# A nanobody against an acidic face of a type 1 pili tip component

An acidic protein surface is well solvated, so a binder must make up for the water it displaces from carboxylates and backbone groups. This site on a type 1 pili tip component from Gammaproteobacteria poses that problem, with aspartates and glutamates interspersed among serines and a few nonpolar side chains. All structures and binding effects here are computed rather than measured, and may be mistaken.

Target sequence: MKISELVSQWQSSAGEPRTDQSYAVQLPIYDAAKIEALAEMFPGLTRERIITDLLACALDELASSFSYQPGEEVAGYDDLGDPMYADTGLTPRFQELTKGYANKLKSGD

Starting nanobody: QLQLVESGGGLVQAGGSMRLSCAASRNINIYYLGWHRQAPGKQRELVAKIEGDRIIYADSVKGRFTISRDNTKNTVYLQMNSLKVEDTAVYYCAAFHPYEGVRYWGQGTQVTVSS

Structure prediction before any mutation:
Amino acid sequence: MKISELVSQWQSSAGEPRTDQSYAVQLPIYDAAKIEALAEMFPGLTRERIITDLLACALDELASSFSYQPGEEVAGYDDLGDPMYADTGLTPRFQELTKGYANKLKSGD
Amino acid sequence: QLQLVESGGGLVQAGGSMRLSCAASRNINIYYLGWHRQAPGKQRELVAKIEGDRIIYADSVKGRFTISRDNTKNTVYLQMNSLKVEDTAVYYCAAFHPYEGVRYWGQGTQVTVSS
Repeated sequence: MKISELVSQWQSSAGEPRTDQSYAVQLPIYDAAKIEALAEMFPGLTRERIITDLLACALDELASSFSYQPGEEVAGYDDLGDPMYADTGLTPRFQELTKGYANKLKSGD
Repeated sequence: QLQLVESGGGLVQAGGSMRLSCAASRNINIYYLGWHRQAPGKQRELVAKIEGDRIIYADSVKGRFTISRDNTKNTVYLQMNSLKVEDTAVYYCAAFHPYEGVRYWGQGTQVTVSS
């Protein structure tokens, strides 16, 4: 890997901003036990990293689980030139709320 | 990244049946799902697609092919009945993410219909 590629990688993959707010949660015993087991199996990973990586994967999977539901209005065209219809499922509202809360969290609200 | 892996292709006699499967590496509920095919020397063409609760078939396969999905297995199927020699092609599974604007393709599976 050339040094110019490394700097570009750092610029695109520098750690995502994190909130200053933390949440204290009490996990089900077996969930906590699995996290402890993973930390022992992979000593280079912190419990924080394990939790945040798993949560990110779970939230991404959850977002993909919201079914697209075509409405009647054409909202655009796909890469093959076929009509894309407005989504009447949960995704538009979820994305709108996520963006709104992300803006609030970035500004310290 | 969504990965798609087709299976079920092979050699079949005209008039026969075949079922193709496409296993996805992730949940597929948000995607437009479909099957396309490409015969030698021809352009890739739509065979069937599912967009939410809408199913669309190419005219050449209506009444003979059935697309379905099992979201619990992240799998898309193509049931092909009354196969004709002109159905011979490489069949590709496709998934289009309407919010990301990206289409994912499998590597394809060969279907050969002999007379």

Numbering runs sequentially along each chain, without an antibody scheme. Initially, the binder's CDR1 loop lies along target Glu61 to Tyr68, CDR2 meets target Tyr68, Pro70 and Asp82, and CDR3 covers the patch around target Asp78 and Met84, reaching Thr91 and Gln95.

Every edit is to the binder. Each step is compared with the baseline, the best design so far, and its edits carry forward only where stated.

## CDR1 and the CDR2 turn

Step 1, threonine in place of Ile30 and aspartate in place of Gly52, is predicted to be very harmful. In the baseline, Ile30 rests against target Ser64 and Thr91, while Gly52 grazes target Tyr68 and Pro70. The variant cannot be placed reliably, and neither edit can be singled out.

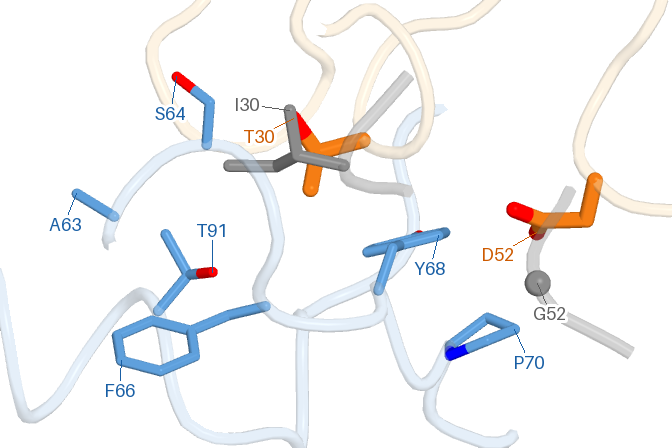
Threonine in place of Ile30 and aspartate in place of Gly52, with old side chains gray, new ones orange, and target residues including Ser64, Pro70 and Thr91 blue. Only one of the repeated predictions is pictured each time, with dashes for its possible hydrogen bonds; only those that persist from model to model count as bonds in the text.

Step 2 puts histidine in place of Asn29 and isoleucine in place of Pro98, and is predicted to be strongly harmful. Asn29 hydrogen-bonds to the backbone of target Ser65 and Tyr68, whereas Pro98 only brushes the target. No dependable binding arrangement emerges. Histidine may fit poorly against that backbone, though its effect is not isolated.

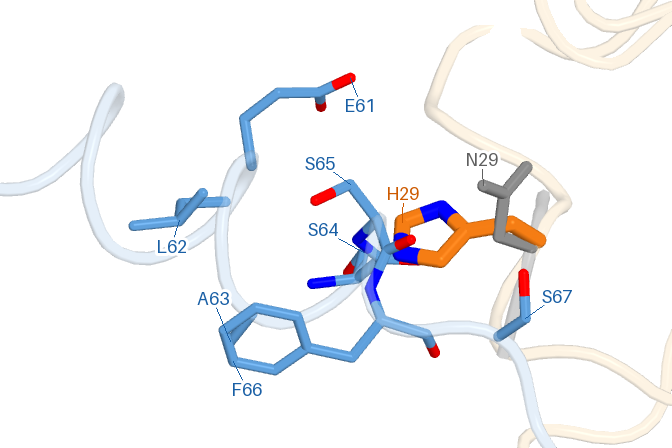
Histidine in place of Asn29, overlaid on the earlier pose beside target Ser64, Ser65 and Ser67.

Proline in place of Tyr32 with lysine in place of Arg54, step 3, is predicted to be very harmful. Tyr32 hydrogen-bonds to target Tyr68, and Arg54 to the backbone of target Gly71. The new contacts are uncertain. Proline lacks an amide hydrogen and restricts the backbone, so it may distort CDR1.

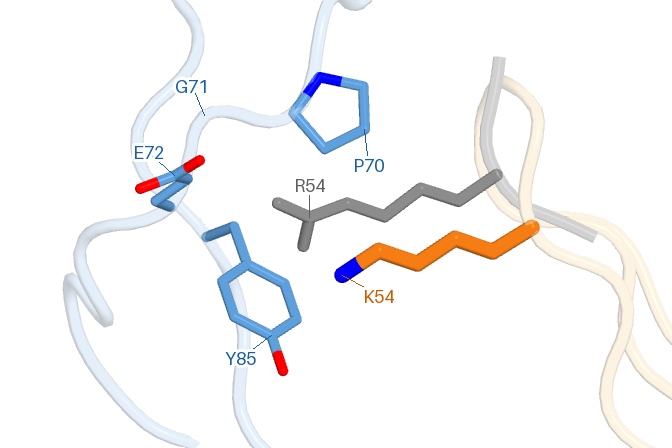
Lysine in place of Arg54, near target Pro70, Gly71 and Glu72.

In step 4, serine in place of Asp53 is predicted to be harmless, with no gain. Both residues merely skim target Pro70, which suggests that this side chain contributes little.

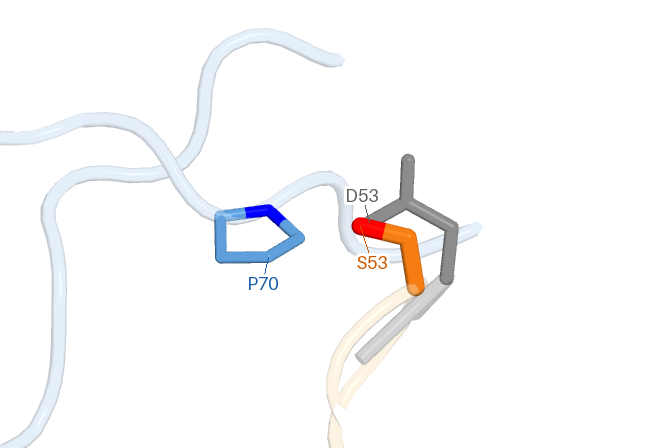
Serine in place of Asp53, beside target Pro70.

Glutamine in place of Ile30, step 5, is predicted to make no real difference. Glutamine keeps the packing against target Ser64 and hydrogen-bonds to target Thr91 and the Ala63 backbone, but the backbone bond to Ser64 goes. Nearby contacts also shift, and gains and losses may cancel.

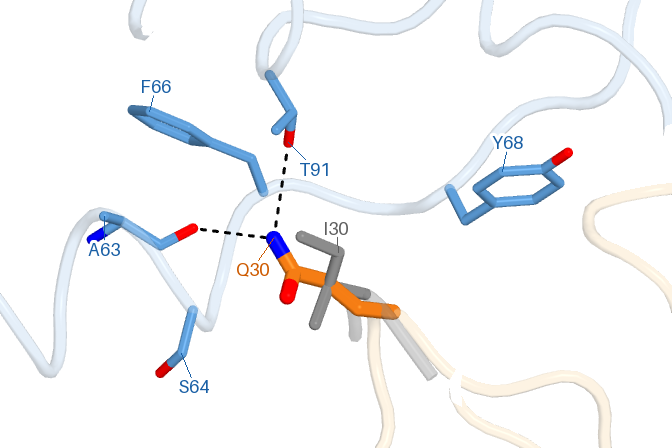
Glutamine in place of Ile30, among target Ala63, Ser64 and Thr91.

## The aspartate patch and its flanks

Step 6, tryptophan in place of Gly52 and lysine in place of Arg103, is predicted to be severely harmful. Arg103 forms salt bridges with target Asp78 and Asp79 in the baseline, but the variant's position is unresolved. Lysine may span those carboxylates less well, or tryptophan may crowd the space by target Tyr68 and Pro70.

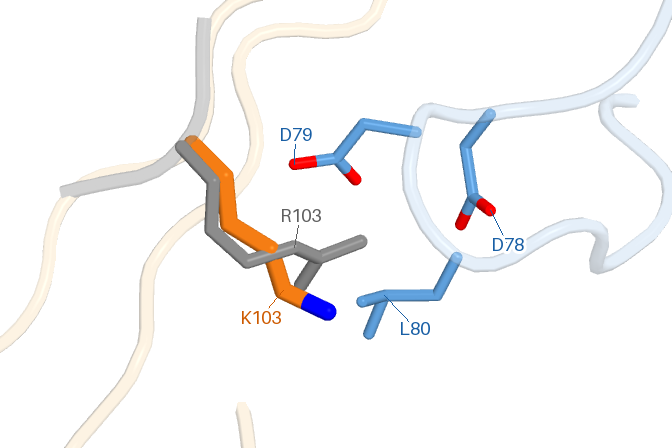
Lysine in place of Arg103, overlaid on the earlier pose by target Asp78, Asp79 and Leu80.

With leucine in place of Ile28 and asparagine in place of Ile30, step 7 is predicted to be harmful. Ile28 has no persistent target contact, and no reliable complex results. Leucine could alter the loop's shape, or asparagine could be too short for the bonds glutamine makes.

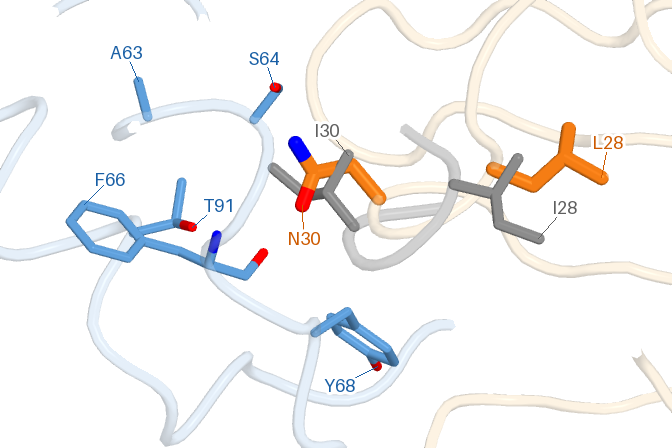
Leucine in place of Ile28 and asparagine in place of Ile30, with target Ala63, Ser64 and Thr91.

Step 8 combines leucine in place of Lys49 with alanine in place of Phe96, and is predicted to be very harmful. The edits remove both the charge that pairs with target Asp82 and the ring that covers target Asp78, Asp79 and Met84. Either loss could explain why the binder has no well-defined placement.

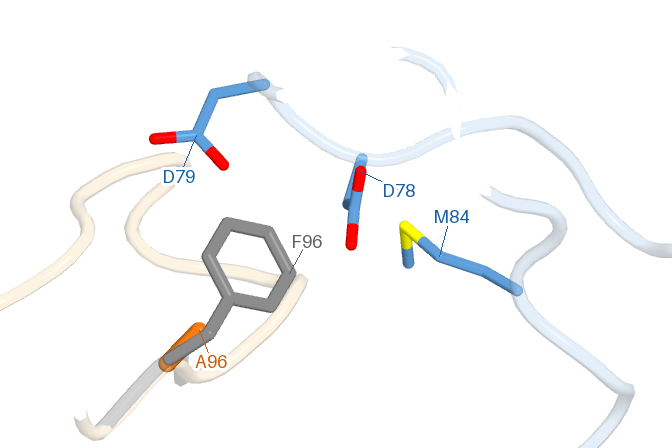
Alanine in place of Phe96, overlaid on the earlier pose by target Asp78, Asp79 and Met84.

In step 9, asparagine in place of Arg26 and phenylalanine in place of Arg54 are predicted to be harmful. Arg26 lies loosely by target Asp60 and Glu61, and Arg54 against target Pro70. The new geometry is uncertain, but losing two positive charges may lessen attraction to this acidic surface.

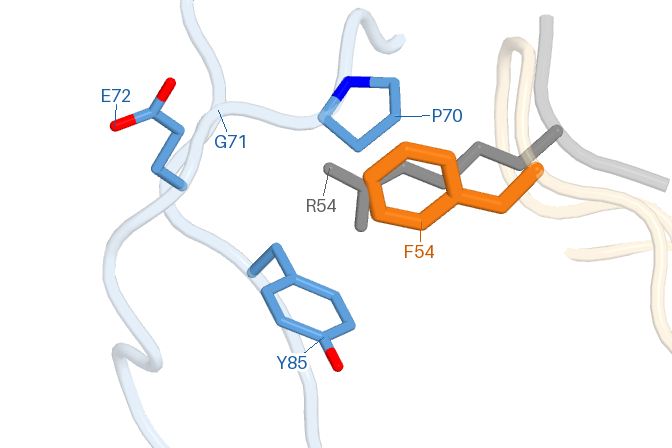
Phenylalanine in place of Arg54, near target Pro70, Gly71 and Glu72.

Aspartate in place of Glu51 with tyrosine in place of Arg54, step 10, is predicted to be harmful. Glu51 leans on target Tyr68, which the shorter aspartate might not reach. Without a trustworthy model of the complex, the cause remains open.

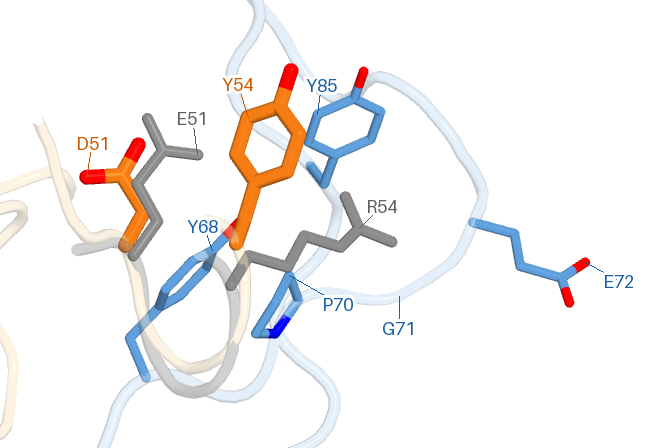
Aspartate in place of Glu51 and tyrosine in place of Arg54, with target Tyr68, Pro70 and Tyr85.

## Around target Tyr68 and Ser64

Step 11, asparagine in place of Tyr32 and methionine in place of Glu51, is predicted to be helpful. Position 32 gives up its hydrogen bond to target Tyr68 and its contact with Met84, yet both new residues lie against Tyr68, as binder Pro98 now does. Exchanging a carboxylate for a flexible nonpolar chain plausibly suits an aromatic patch in acidic surroundings, although the edits are not tested separately. Both enter the baseline.

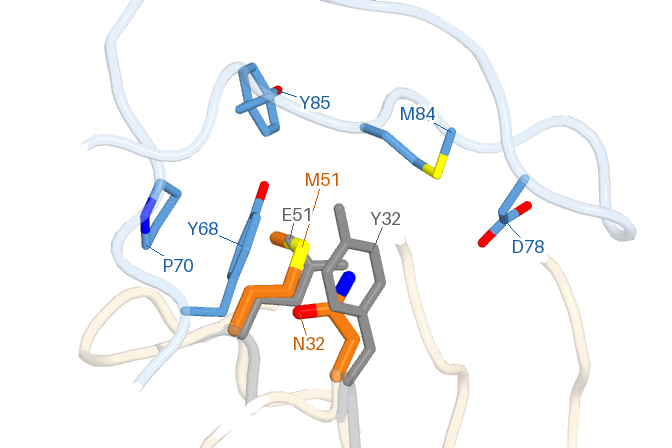
Asparagine in place of Tyr32 and methionine in place of Glu51, with target Tyr68, Met84 and Tyr85.

In step 12, glutamine in place of Ile30 and threonine in place of Ile55 are predicted to be helpful. Gln30 trades the backbone bond with target Ser64 for hydrogen bonds to target Thr91 and the backbone of Ala63 and Phe66. Binder Met51 gains contact with target Tyr85, while binder Asn27 and Asn29 lose some contacts. Position 55 has no steady target contact before or after. Since glutamine alone was neutral earlier, the gain may depend on Thr55 or on the altered baseline. Both edits are kept.

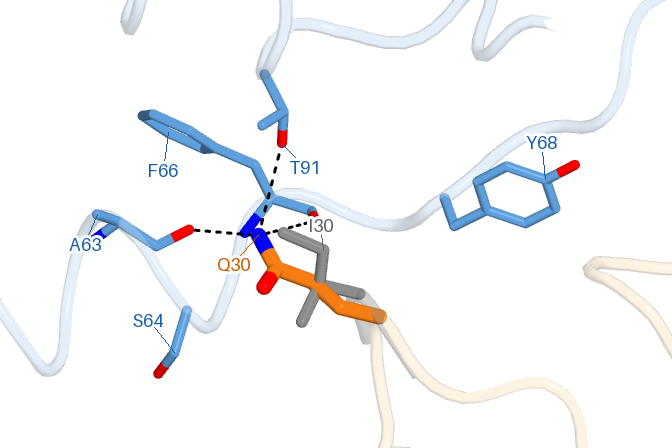
Glutamine in place of Ile30, with target Ala63, Phe66 and Thr91.

Valine in place of Pro98, step 13, is predicted to be helpful. Proline rests on target Tyr68 alone, whereas branched valine also reaches Met84, probably filling this nonpolar patch better. Binder Arg54 gains a salt bridge to target Glu72, and binder Asn32 eases away from Tyr68. Val98 joins the baseline.

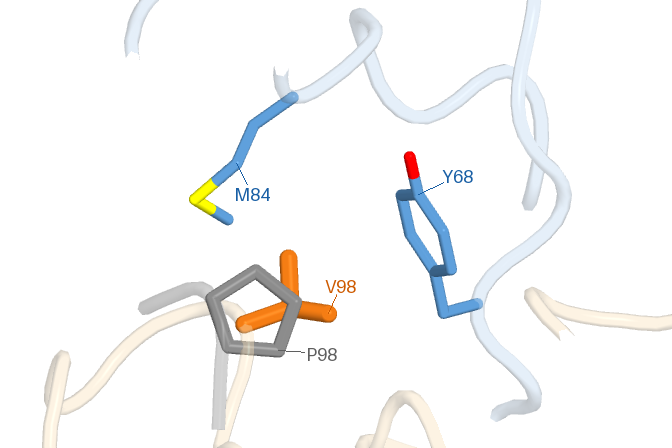
Valine in place of Pro98, beside target Tyr68 and Met84.

## The carboxylates and the Pro70 loop

Step 14 puts aspartate in place of Asn27 and serine in place of Phe96, and is predicted to be harmful. Position 27 loses its hydrogen bond to target Ser64, and the small serine leaves target Asp78, Asp79 and Met84 without the ring's packing. Either loss, or the added negative charge, may be responsible.

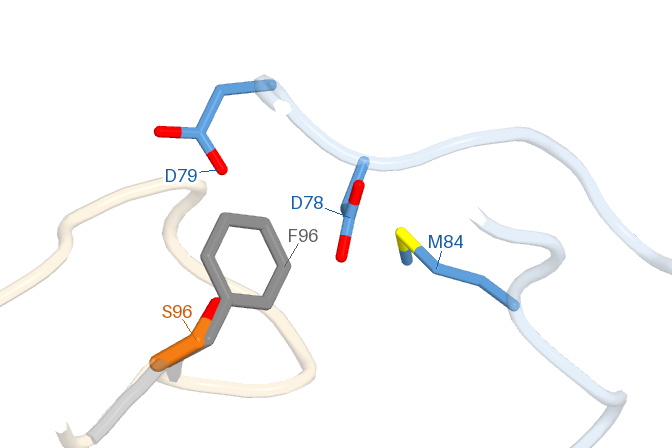
Serine in place of Phe96, with target Asp78, Asp79 and Met84.

In step 15, phenylalanine in place of Arg54 is predicted to be harmless, though no improvement. The hydrogen bonds to the target's Pro70 and Gly71 backbone disappear, as does the Glu72 salt bridge, and phenylalanine finds no lasting partner. The contacts do not explain this tolerance, which cautions against blaming position 54 for the earlier paired results.

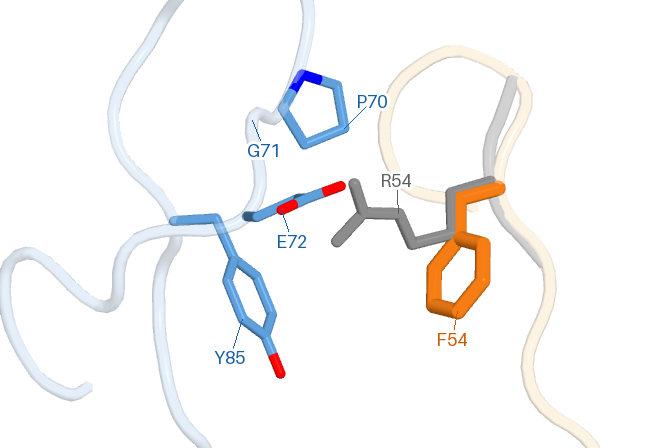
Phenylalanine in place of Arg54, with target Pro70, Glu72 and Tyr85.

Glutamate in place of Asn32 with aspartate in place of Gly52, step 16, is predicted to be harmful. Both original residues touch the target only lightly. Asp52 now sits against target Pro70, but Glu32 brings its charge close to target Asp78, and binder Val98 loses target Met84. Repulsion is a likely contributor.

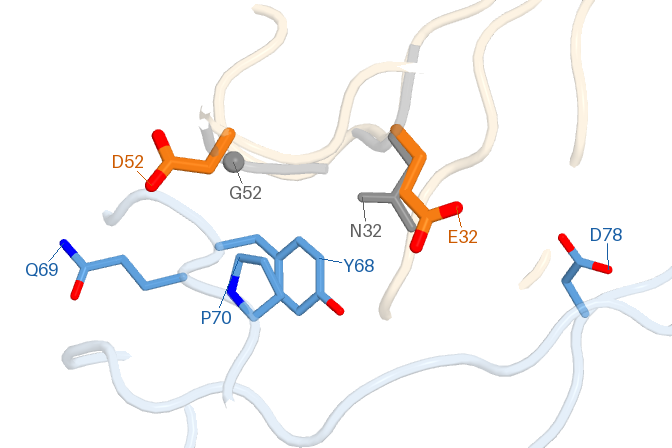
Glutamate in place of Asn32 and aspartate in place of Gly52, with target Tyr68, Pro70 and Asp78.

Step 17, proline in place of Asn32, is predicted to be very harmful. Proline makes closer contact with target Tyr68 than asparagine does, yet binder Val98 parts from target Met84. A strained CDR1 backbone would account for both this result and step 3.

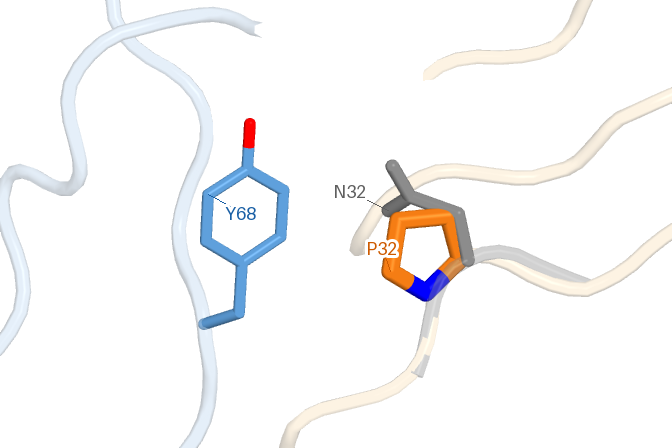
Proline in place of Asn32, beside target Tyr68.

In step 18, isoleucine in place of Arg103 is predicted to be harmful. The salt bridges to target Asp78 and Asp79 and the contact with Leu80 vanish, and binder Phe96 loses Asp79. Binder Lys49 picks up target Asp78, apparently too little compensation for the missing guanidinium.

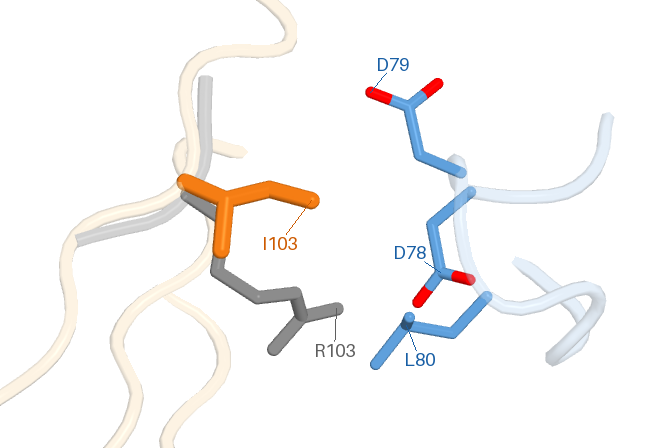
Isoleucine in place of Arg103, with target Asp78, Asp79 and Leu80.

## The whole interface

The best design is the baseline from step 13, carrying Gln30, Asn32, Met51, Thr55 and Val98. It is predicted to be far better than the starting nanobody, and its interface is modelled with confidence.

Final sequence: QLQLVESGGGLVQAGGSMRLSCAASRNINQYNLGWHRQAPGKQRELVAKIMGDRTIYADSVKGRFTISRDNTKNTVYLQMNSLKVEDTAVYYCAAFHVYEGVRYWGQGTQVTVSS

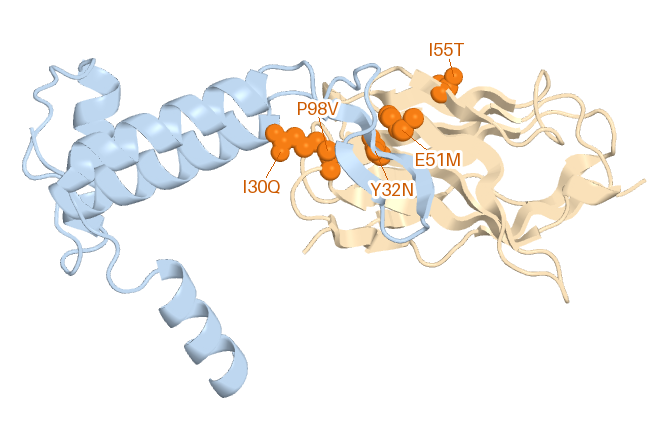
The final complex, with the target pale blue, the binder pale orange, and side chains that differ from the start as orange spheres.

The predictions favor a binder that meets the target's aspartates with positive charge. The clearest case is binder Arg103 opposite target Asp78 and Asp79, while support for binder Lys49 opposite Asp82 comes from a paired edit. Around target Tyr68, Met84 and Tyr85, they favor nonpolar binder side chains: valine at 98 and, less directly established, methionine at 51 and phenylalanine at 96. Along target Ala63 to Tyr68, the favored design offers hydrogen-bonding amides at positions 27, 29 and 30. Binder Tyr99 hydrogen-bonds to target Asp87, but is never varied.

Binder positions 53 and 54 each tolerate a substitution, despite the extensive contacts of Arg54. The predictions argue against proline at 32 and against removing the charge at 103. On the weaker evidence of paired edits, they also discourage a carboxylate near target Asp78, small side chains at 96, short polar ones at 30, and acidic or bulky replacements for binder Gly52.